Editing a minibinder against a bacterial DUF7000 domain-containing protein

Target sequence: MIDENKHQILDTSSATNINSDIQNIDKSIAIYKVQLEQGDIQKAYQYLLRYVMHLKVYFTSSLTDKFSCGNVSPGYMDFTYFPFFDGYLRERKLRFGIVLNHKALRFELWLMGQNATVQKAYWSKLKNSQWNAERTEMPQYSVLETILVESPDFTDADLLTEMIKKEALRVSETVLDSLKVFDTENKSY

Starting binder sequence: MLEDDELLNVEIELELLKEGEAELSIAFEYRNPDGKEKELLINIFFVKYEGEWYISRIIIEQE

Computed backbone of the complex, before any changes:
């Protein structure tokens, strides 16, 4: 089946499709070069990374001693984030993430597992939860993703930082409460 | 993790996520000299392209 489809793609109509794909990637590469030469992407990207570093420092200094924060992971122009967690989450190999979603240009809170095994286990518990109501598949790196700030205003960075912290604390408490309810409901008889 | 840290545990897991995509996860638990337990997590993602495996992403999380 797959081999037959590849052969069909390479017939006369596939030659047209291959040329169209080459032209499309060539346009993308040209855009890439122009944007790099202008320097606006580098300036914005550098600022965004440094802003997330600022967020991590702010969270570290302003969270209660119940939460620890990890270092910023810059990502690959997709998700820049840092984790935070308490003892309850650490015991379960879970952590929250404060995530800058570059494509959507918004801040999100994620719940993540240490690895795919933990991720799959908690996805099975959380896939029918309120946070996953519109999902049909497990996210790539998480078991839950919710928006903290949909349209961040970087011209007032102090207010933005306070909004992110306020929403992150509110949502993380709600998620933790739900996780603890699942622990209670899964009692062994 | 520094030379004076005490290694407490290492967990290593390699998993095929789907055809042509894999994840290697390494979790180190250690105790620093002041007695605090900390974690270092390294997640390495792989993609297969033209019969060869390549690293596509490295994520490092450190307390």
């Amino acid at each position: 089946m797959i081999d037959e489809n590849k052969h069909q793609i390479l017939d006369t109509s596939s030659a047209t499709n291959i040329n169209s794909d080459i032209q499309n990637i060539d346009k993308s590469i040209a855009i890439y070069k122009v944007q790099l030469e202008q320097g606006d992407i580098q300036k914005a990207y550098q600022y965004l990374l440094r802003y997330v570093m600022h967020l991590k420092v702010y969270f570290t200094s302003s969270l209660t001693d119940k939460f620890s924060c990890g270092n910023v992971s810059p990502g690959y122009m997709d998700f820049t984030y840092f984790p935070f967690f308490d003892g309850y989450l650490r015991e379960r190999k879970l952590r929250f993430g404060i995530v800058l979603n570059h494509k959507a240009l918004r801040f999100e809170l994620w719940l993540m597992g240490q690895n795919a095994t933990v991720q799959k286990a908690y996805w099975s518990k959380l896939k029918n939860s309120q946070w996953n109501a519109e999902r049909t598949e497990m996210p790539q790196y998480s078991v839950l993703e919710t928006i903290l700030v949909e349209s961040p205003d970087f011209t007032d960075a102090d207010l933005l930082t306070e909004m992110i912290k306020k929403e992150a604390l509110r949502v993380s408490e709600t998620v933790l409460d739900s996780l603890k309810v699942f622990d209670t409901e899964n009692k062994s008889y | 993790m520094l030379e004076d840290d005490e290694l407490l545990n290492v967990e290593i897991e390699l998993e095929l996520l789907k055809e042509g995509e894999a994840e290697l996860s390494i979790a180190f638990e250690y105790r620093n000299p002041d007695g605090k337990e900390k974690e270092l997590l390294i997640n390495i993602f792989f993609v297969k392209y033209e019969g060869e495996w390549y690293i596509s992403r490295i994520i490092i999380e450190q307390e």

The 63-residue binder met the DUF7000 protein mainly through four strands. The fourth followed the target's Asn71, Ser73 and Tyr76, setting side chains against Tyr81 and Tyr141, while the first two faced the stretch from Gln114 to Lys120. Every residue numbered above 63 here belongs to the target, and the rest to the binder. All structures and outcomes were computed, and no binding was measured.

Round 1 made E23V, where the binder's glutamate had hydrogen-bonded to the backbone of the target's Ala116. The edit was predicted to be tolerated, without gain, and the parent sequence (the best design so far) stayed. Valine found no lasting partner, suggesting that the bond was dispensable.

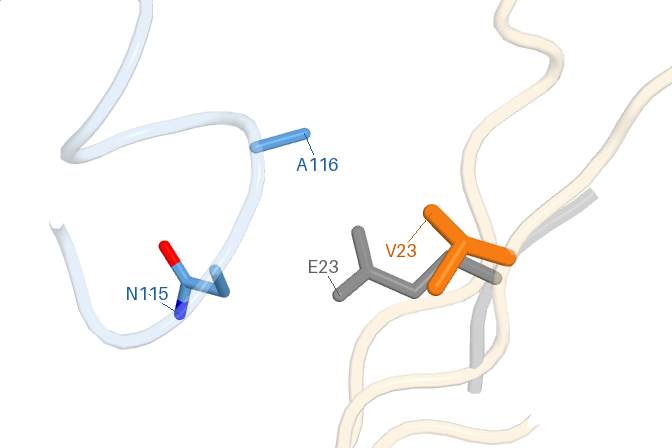
E23V near Asn115 and Ala116, with the old side chain gray, the new one orange and target residues blue. The close-ups each come from a single predicted structure, whose polar contacts are dashed; the description keeps to bonds found in a majority of the models.

In round 2, Q62N shortened a residue whose backbone paired with that of Asn71. The prediction was neutral, and the edit was not kept. Asparagine preserved the pairing and added packing and a hydrogen bond to Asn71, apparently to little benefit.

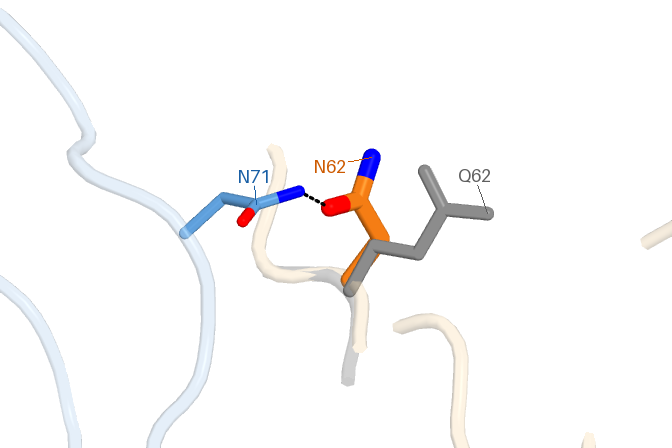
Q62N beside the target's Asn71.

Round 3 combined E13L and E61W. Glu13 had hydrogen-bonded to Asn115 and Thr117; Glu61 had bonded to Tyr81, touched Pro83 and formed a salt bridge with Arg95. The pair was predicted to be damaging. Leucine rested against Asn115 and tryptophan against Tyr81, Pro83 and Met112, but this nonpolar contact probably could not repay the lost polar bonds.

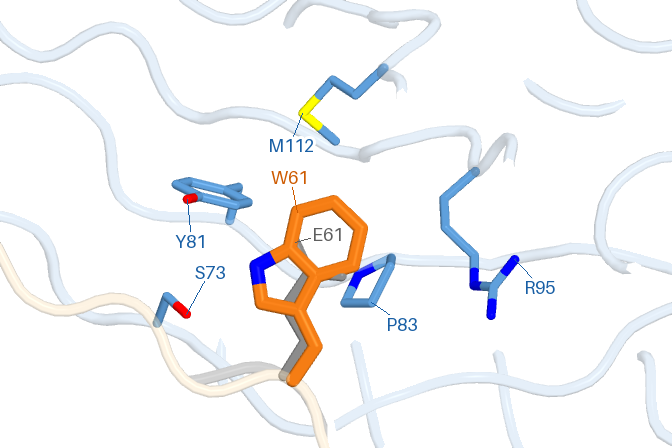
E61W among the target's Tyr81, Pro83, Arg95 and Met112.

Round 4 joined E13L, at that same Asn115 and Thr117 contact, to R57V and I58L. Arg57 had lain against Tyr76 and Tyr141 and paired with Asp78, while the Ile58 backbone bonded to Tyr76. The predicted damage was severe, and the binder could not be placed reliably. Losing arginine's charge and reach was a plausible cause, though not an isolated one.

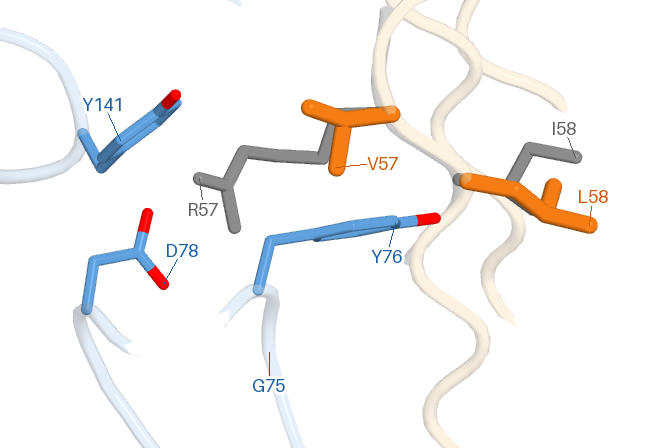
R57V and I58L laid onto the earlier pose, near the target's Tyr76, Asp78 and Tyr141.

Round 5 tried S56T and E63I. Ser56 had grazed Tyr76, and Glu63 had touched Phe85 and formed a salt bridge with Arg90. Together they were predicted to be tolerated, leaving the parent sequence unchanged. Thr56 remained peripheral, while Ile63 packed against Pro83, Phe85 and Arg90, perhaps offsetting the missing charge pair.

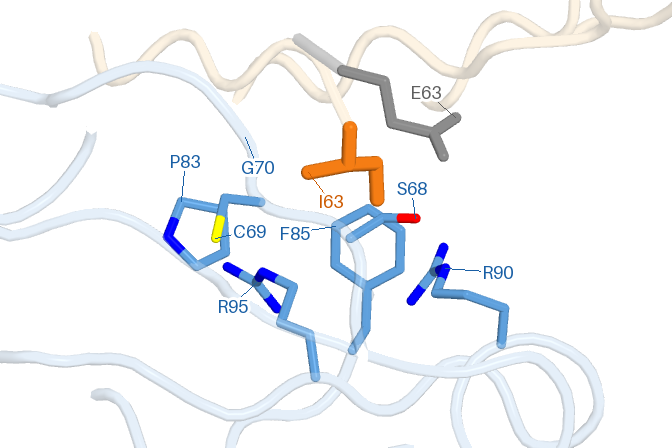
E63I near the target's Pro83, Phe85 and Arg90.

In round 6, E11A removed a side chain that had paired with Lys93 and hydrogen-bonded to Gln114. It was predicted to make little difference and was not adopted. Alanine made no steady contact, but the binder's Glu29 took up Lys93, which may have compensated.

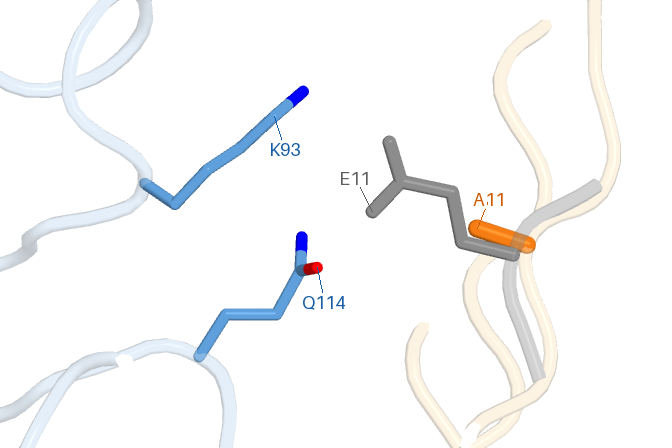
E11A beside the target's Lys93 and Gln114.

Round 7 made E13N, replacing the glutamate bonded to Asn115 and Thr117. This was predicted to be advantageous and entered the parent sequence. Asn13 still lay against Asn115 and bonded to Thr117, while Glu15 gained a bond to the Thr117 backbone and Glu23 reached Asn115. The shorter, neutral amide may have let its neighbours settle closer.

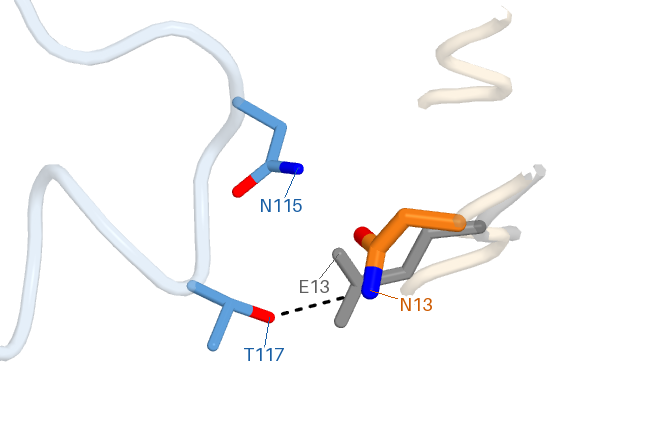
E13N beside the target's Asn115 and Thr117.

Round 8 brought E11Q, S56I and R57I. Glu11 had paired with Lys93, Ser56 had skimmed Tyr76, and Arg57 had engaged Tyr76, Asp78 and Tyr141. The set was predicted to be highly damaging, with no dependable bound arrangement. This second collapse after replacing Arg57 strengthened the inference that it anchored the binder.

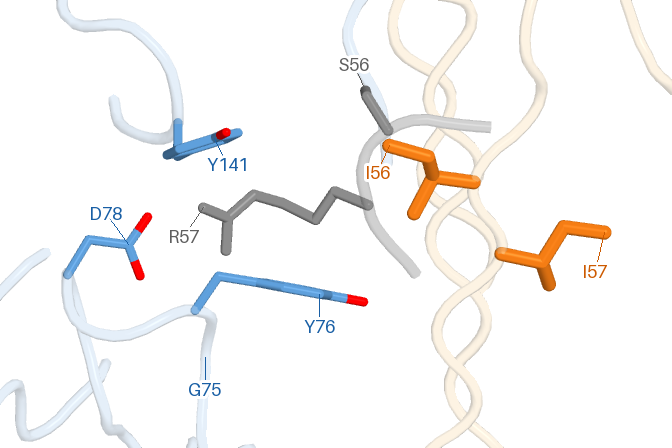
R57I and S56I laid onto the earlier pose, near the target's Tyr76, Asp78 and Tyr141.

Round 9 paired E15D with Q62E. Glu15 had contacted Ala116, Thr117 and Lys120, and Gln62 the Asn71 backbone. The edits were predicted to be tolerated but were not carried forward. Asp15 lost the Lys120 salt bridge yet held Ala116 and Thr117, and Glu62 kept the backbone pairing, which seemingly sufficed.

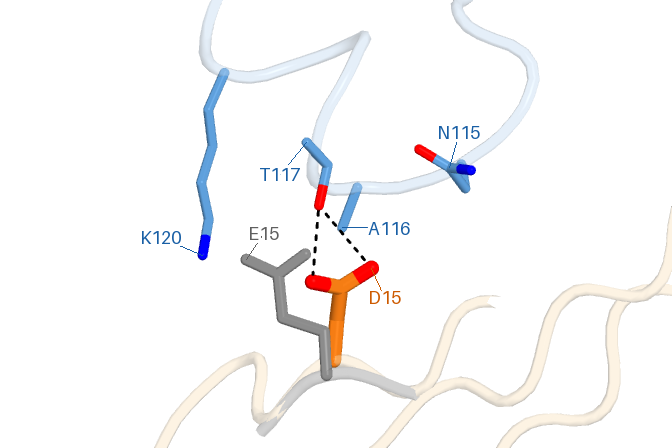
E15D near the target's Ala116, Thr117 and Lys120.

Round 10 applied E11D, N13E and Q62E, where the old residues had met Lys93, Asn115 with Thr117, and Asn71, respectively. The combination was predicted to be damaging. Asp11 held Lys93 and bonded to Gln114, and Glu62 stayed paired, but Glu13 no longer leaned on Asn115. Undoing round 7 was the likeliest explanation.

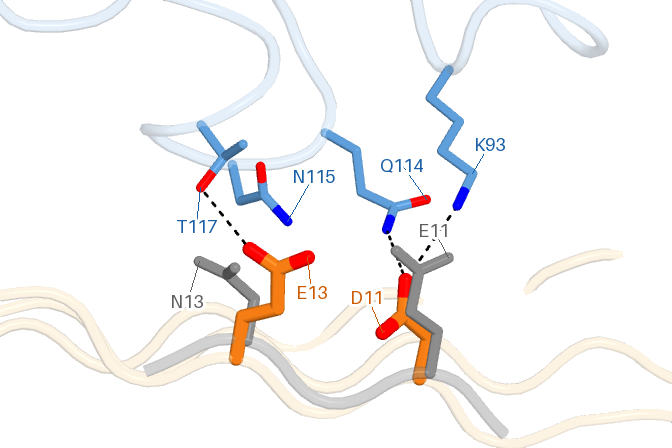
E11D and N13E near the target's Lys93, Gln114, Asn115 and Thr117.

Round 11 introduced E39Q, F45Y and E63D. Both glutamates had formed salt bridges with Arg90, Glu63 also touching Phe85, and Phe45 had rested on Tyr141. Predicted to be advantageous as a group, all three were kept. Gln39 lay along Arg90 and hydrogen-bonded to Gln114, while Tyr45 and Asp63 preserved the earlier contacts. One acid may have been enough for Arg90, although no single edit could be credited.

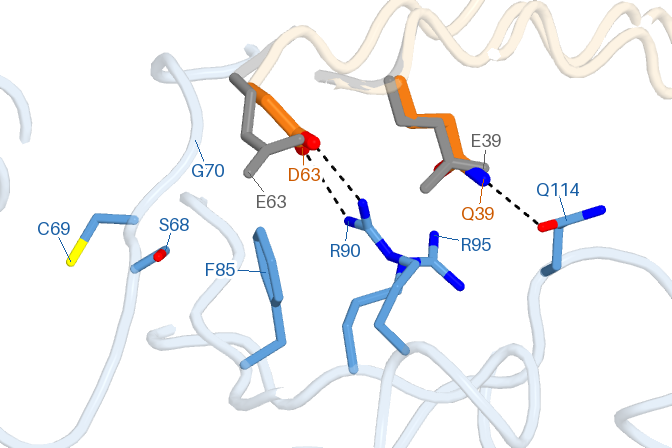
E63D and E39Q near the target's Phe85, Arg90 and Gln114.

Round 12 made N13T, E15F and E23D, in three residues that together had covered Asn115, Ala116, Thr117 and Lys120. Heavy damage was predicted. Thr13 retained only its packing against Asn115, and Phe15 and Asp23 had no stable partners. Stripping several hydrogen bonds at once from the start of this target helix probably explained the loss.

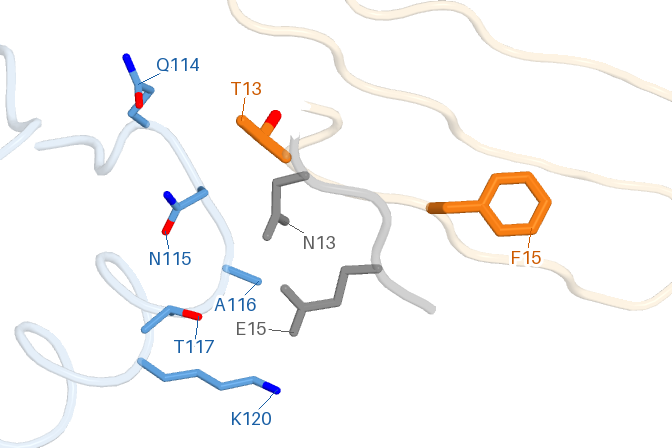
E15F and N13T near the target's Asn115, Ala116, Thr117 and Lys120.

Round 13 tested E11F, Q62E and D63I. Glu11 had held Lys93 and Gln114, Gln62 had paired with Asn71, and Asp63 had met Phe85 and Arg90. The result was predicted to be strongly damaging. Ile63 packed against Pro83 and Phe85, but Phe11 and Glu62 hardly reached the target, and Gln39 and Ile60 lost their contacts. Each position had accepted an edit before, so the losses may have compounded, or phenylalanine may have fitted poorly.

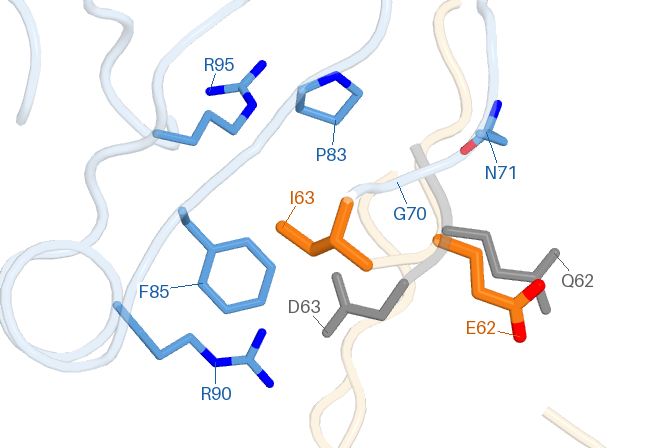
D63I and Q62E near the target's Asn71, Pro83, Phe85 and Arg90.

Round 14 combined L2S, at a loop residue with no steady target contact, and I59F, where isoleucine had touched Tyr81. The pair was predicted to be advantageous and joined the parent sequence. Ser2 stayed uninvolved, whereas Phe59 spanned Tyr81 and Tyr141. The larger ring plausibly filled this aromatic patch better, despite lost hydrogen bonds from Arg57 to Tyr141 and Ile58 to Tyr76, but it was never tried alone.

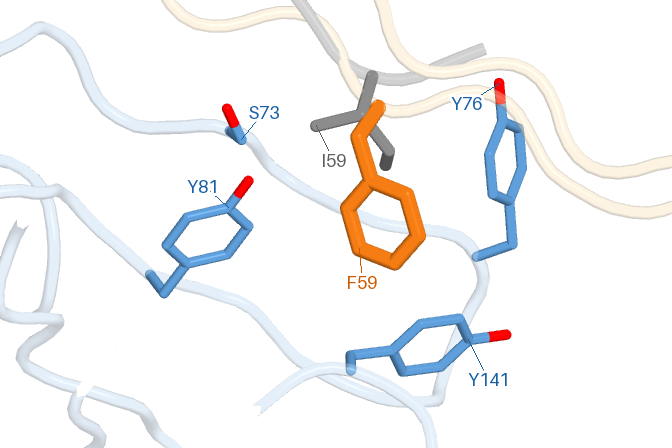
I59F among the target's Tyr76, Tyr81 and Tyr141.

In round 15, Q39Y and Y45Q replaced the glutamine between Arg90 and Gln114 and the tyrosine on Tyr141. They were predicted to be very damaging. Tyr39 kept both partners, but Gln45 scarcely met Tyr141, and the binder's Asn43 lost its bond to the Gln114 backbone. The missing ring at position 45 seemed the likelier cause.

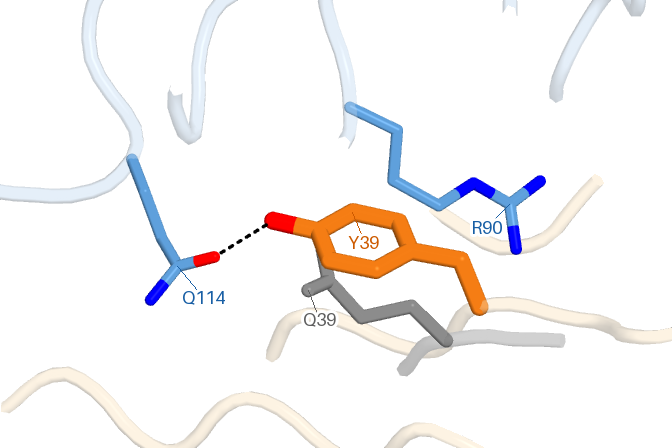
Q39Y beside the target's Arg90 and Gln114.

Round 16 tried I58L and D63W. Ile58 had only brushed Tyr76, while Asp63 had touched Phe85 and paired with Arg90. The predicted effect was damaging. Leu58 stayed marginal; Trp63 lay against Phe85, Arg90 and Arg95, and Gln39 came off Arg90. With position 39 now neutral, removing the remaining acid at Arg90 may have been costly, as may the added bulk.

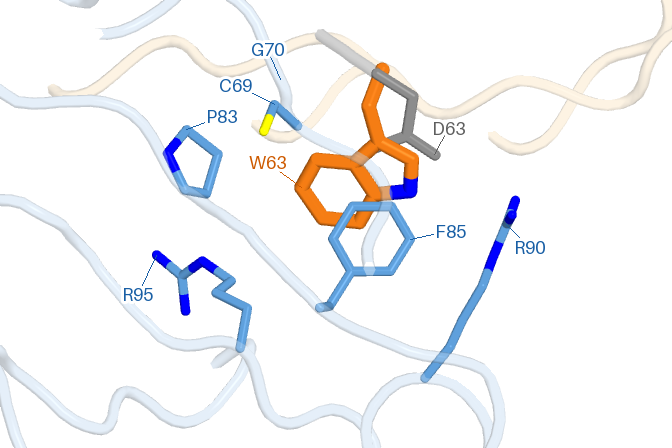
D63W near the target's Phe85, Arg90 and Arg95.

Round 17 made A27H and Q62Y, where alanine had sat against Gln114 and glutamine had paired with Asn71. These edits were predicted to be damaging. Both new residues added hydrogen bonds to those partners, but Gln39 lost Arg90 and Gln114, and Asp63 left Phe85. The larger side chains possibly displaced more useful contacts.

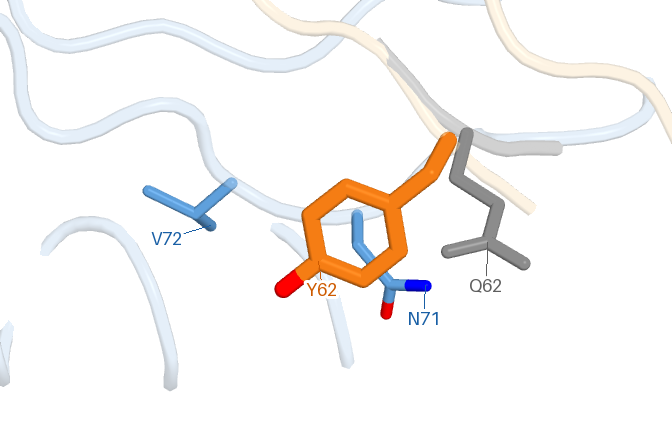
Q62Y beside the target's Asn71 and Val72.

Round 18 combined K18R, E23L and D34K. Lys18 and Asp34 had lacked steady partners, while Glu23 had touched Asn115 and Ala116 and bonded to the latter's backbone. The set was predicted to be advantageous and was kept. Arg18 formed a salt bridge with Glu137 and bonded to the Met138 backbone, Leu23 preserved the packing, and Lys34 stayed free. The binder's Leu16 and Leu17 also reached Lys120 and Ala116. A longer interface along the first strand probably helped, though the edits were not separated.

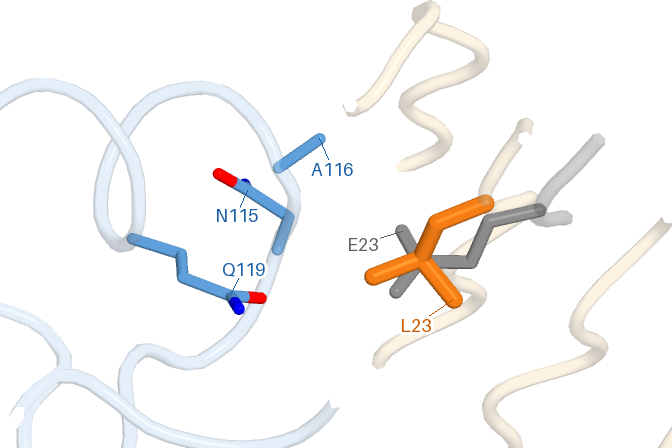
E23L near the target's Asn115, Ala116 and Gln119.

That design was the best overall, predicted to be far better than the start and to have a confidently modelled interface. It carried L2S, E13N, K18R, E23L, D34K, E39Q, F45Y, I59F and E63D.

Final binder sequence: MSEDDELLNVEINLELLREGEALLSIAFEYRNPKGKEKQLLINIYFVKYEGEWYISRIFIEQD

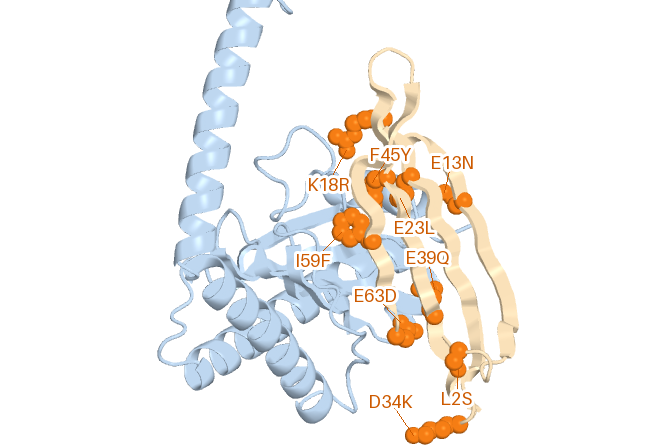
The final complex, with the target pale blue, the binder pale orange and side chains that differ from the start as orange spheres.

The predictions favored a binder with Arg57 against the target's Asp78 and Tyr141, and aromatic rings at positions 45 and 59 on the patch formed by Tyr141 and Tyr81. Positions 60 and 62 held Ser73 and Asn71 through their backbones, while acids at 61 and 63 met Arg95 and Arg90, with neutral Gln39 linking Arg90 and Gln114. Around Asn115 to Thr117, they favored asparagine at 13, the only gain traced to a single edit, and an acid at 15. Leucine at 23 suited Ala116, and arginine at 18 extended the interface to Glu137.

They disfavored combinations that put a branched hydrophobic residue at 57, removed the ring at 45, or placed large aromatics at the polar positions 11, 15, 61, 62 or 63. In these models, rings belonged on the target's tyrosine patch, and charged or hydrogen-bonding side chains at most positions around it.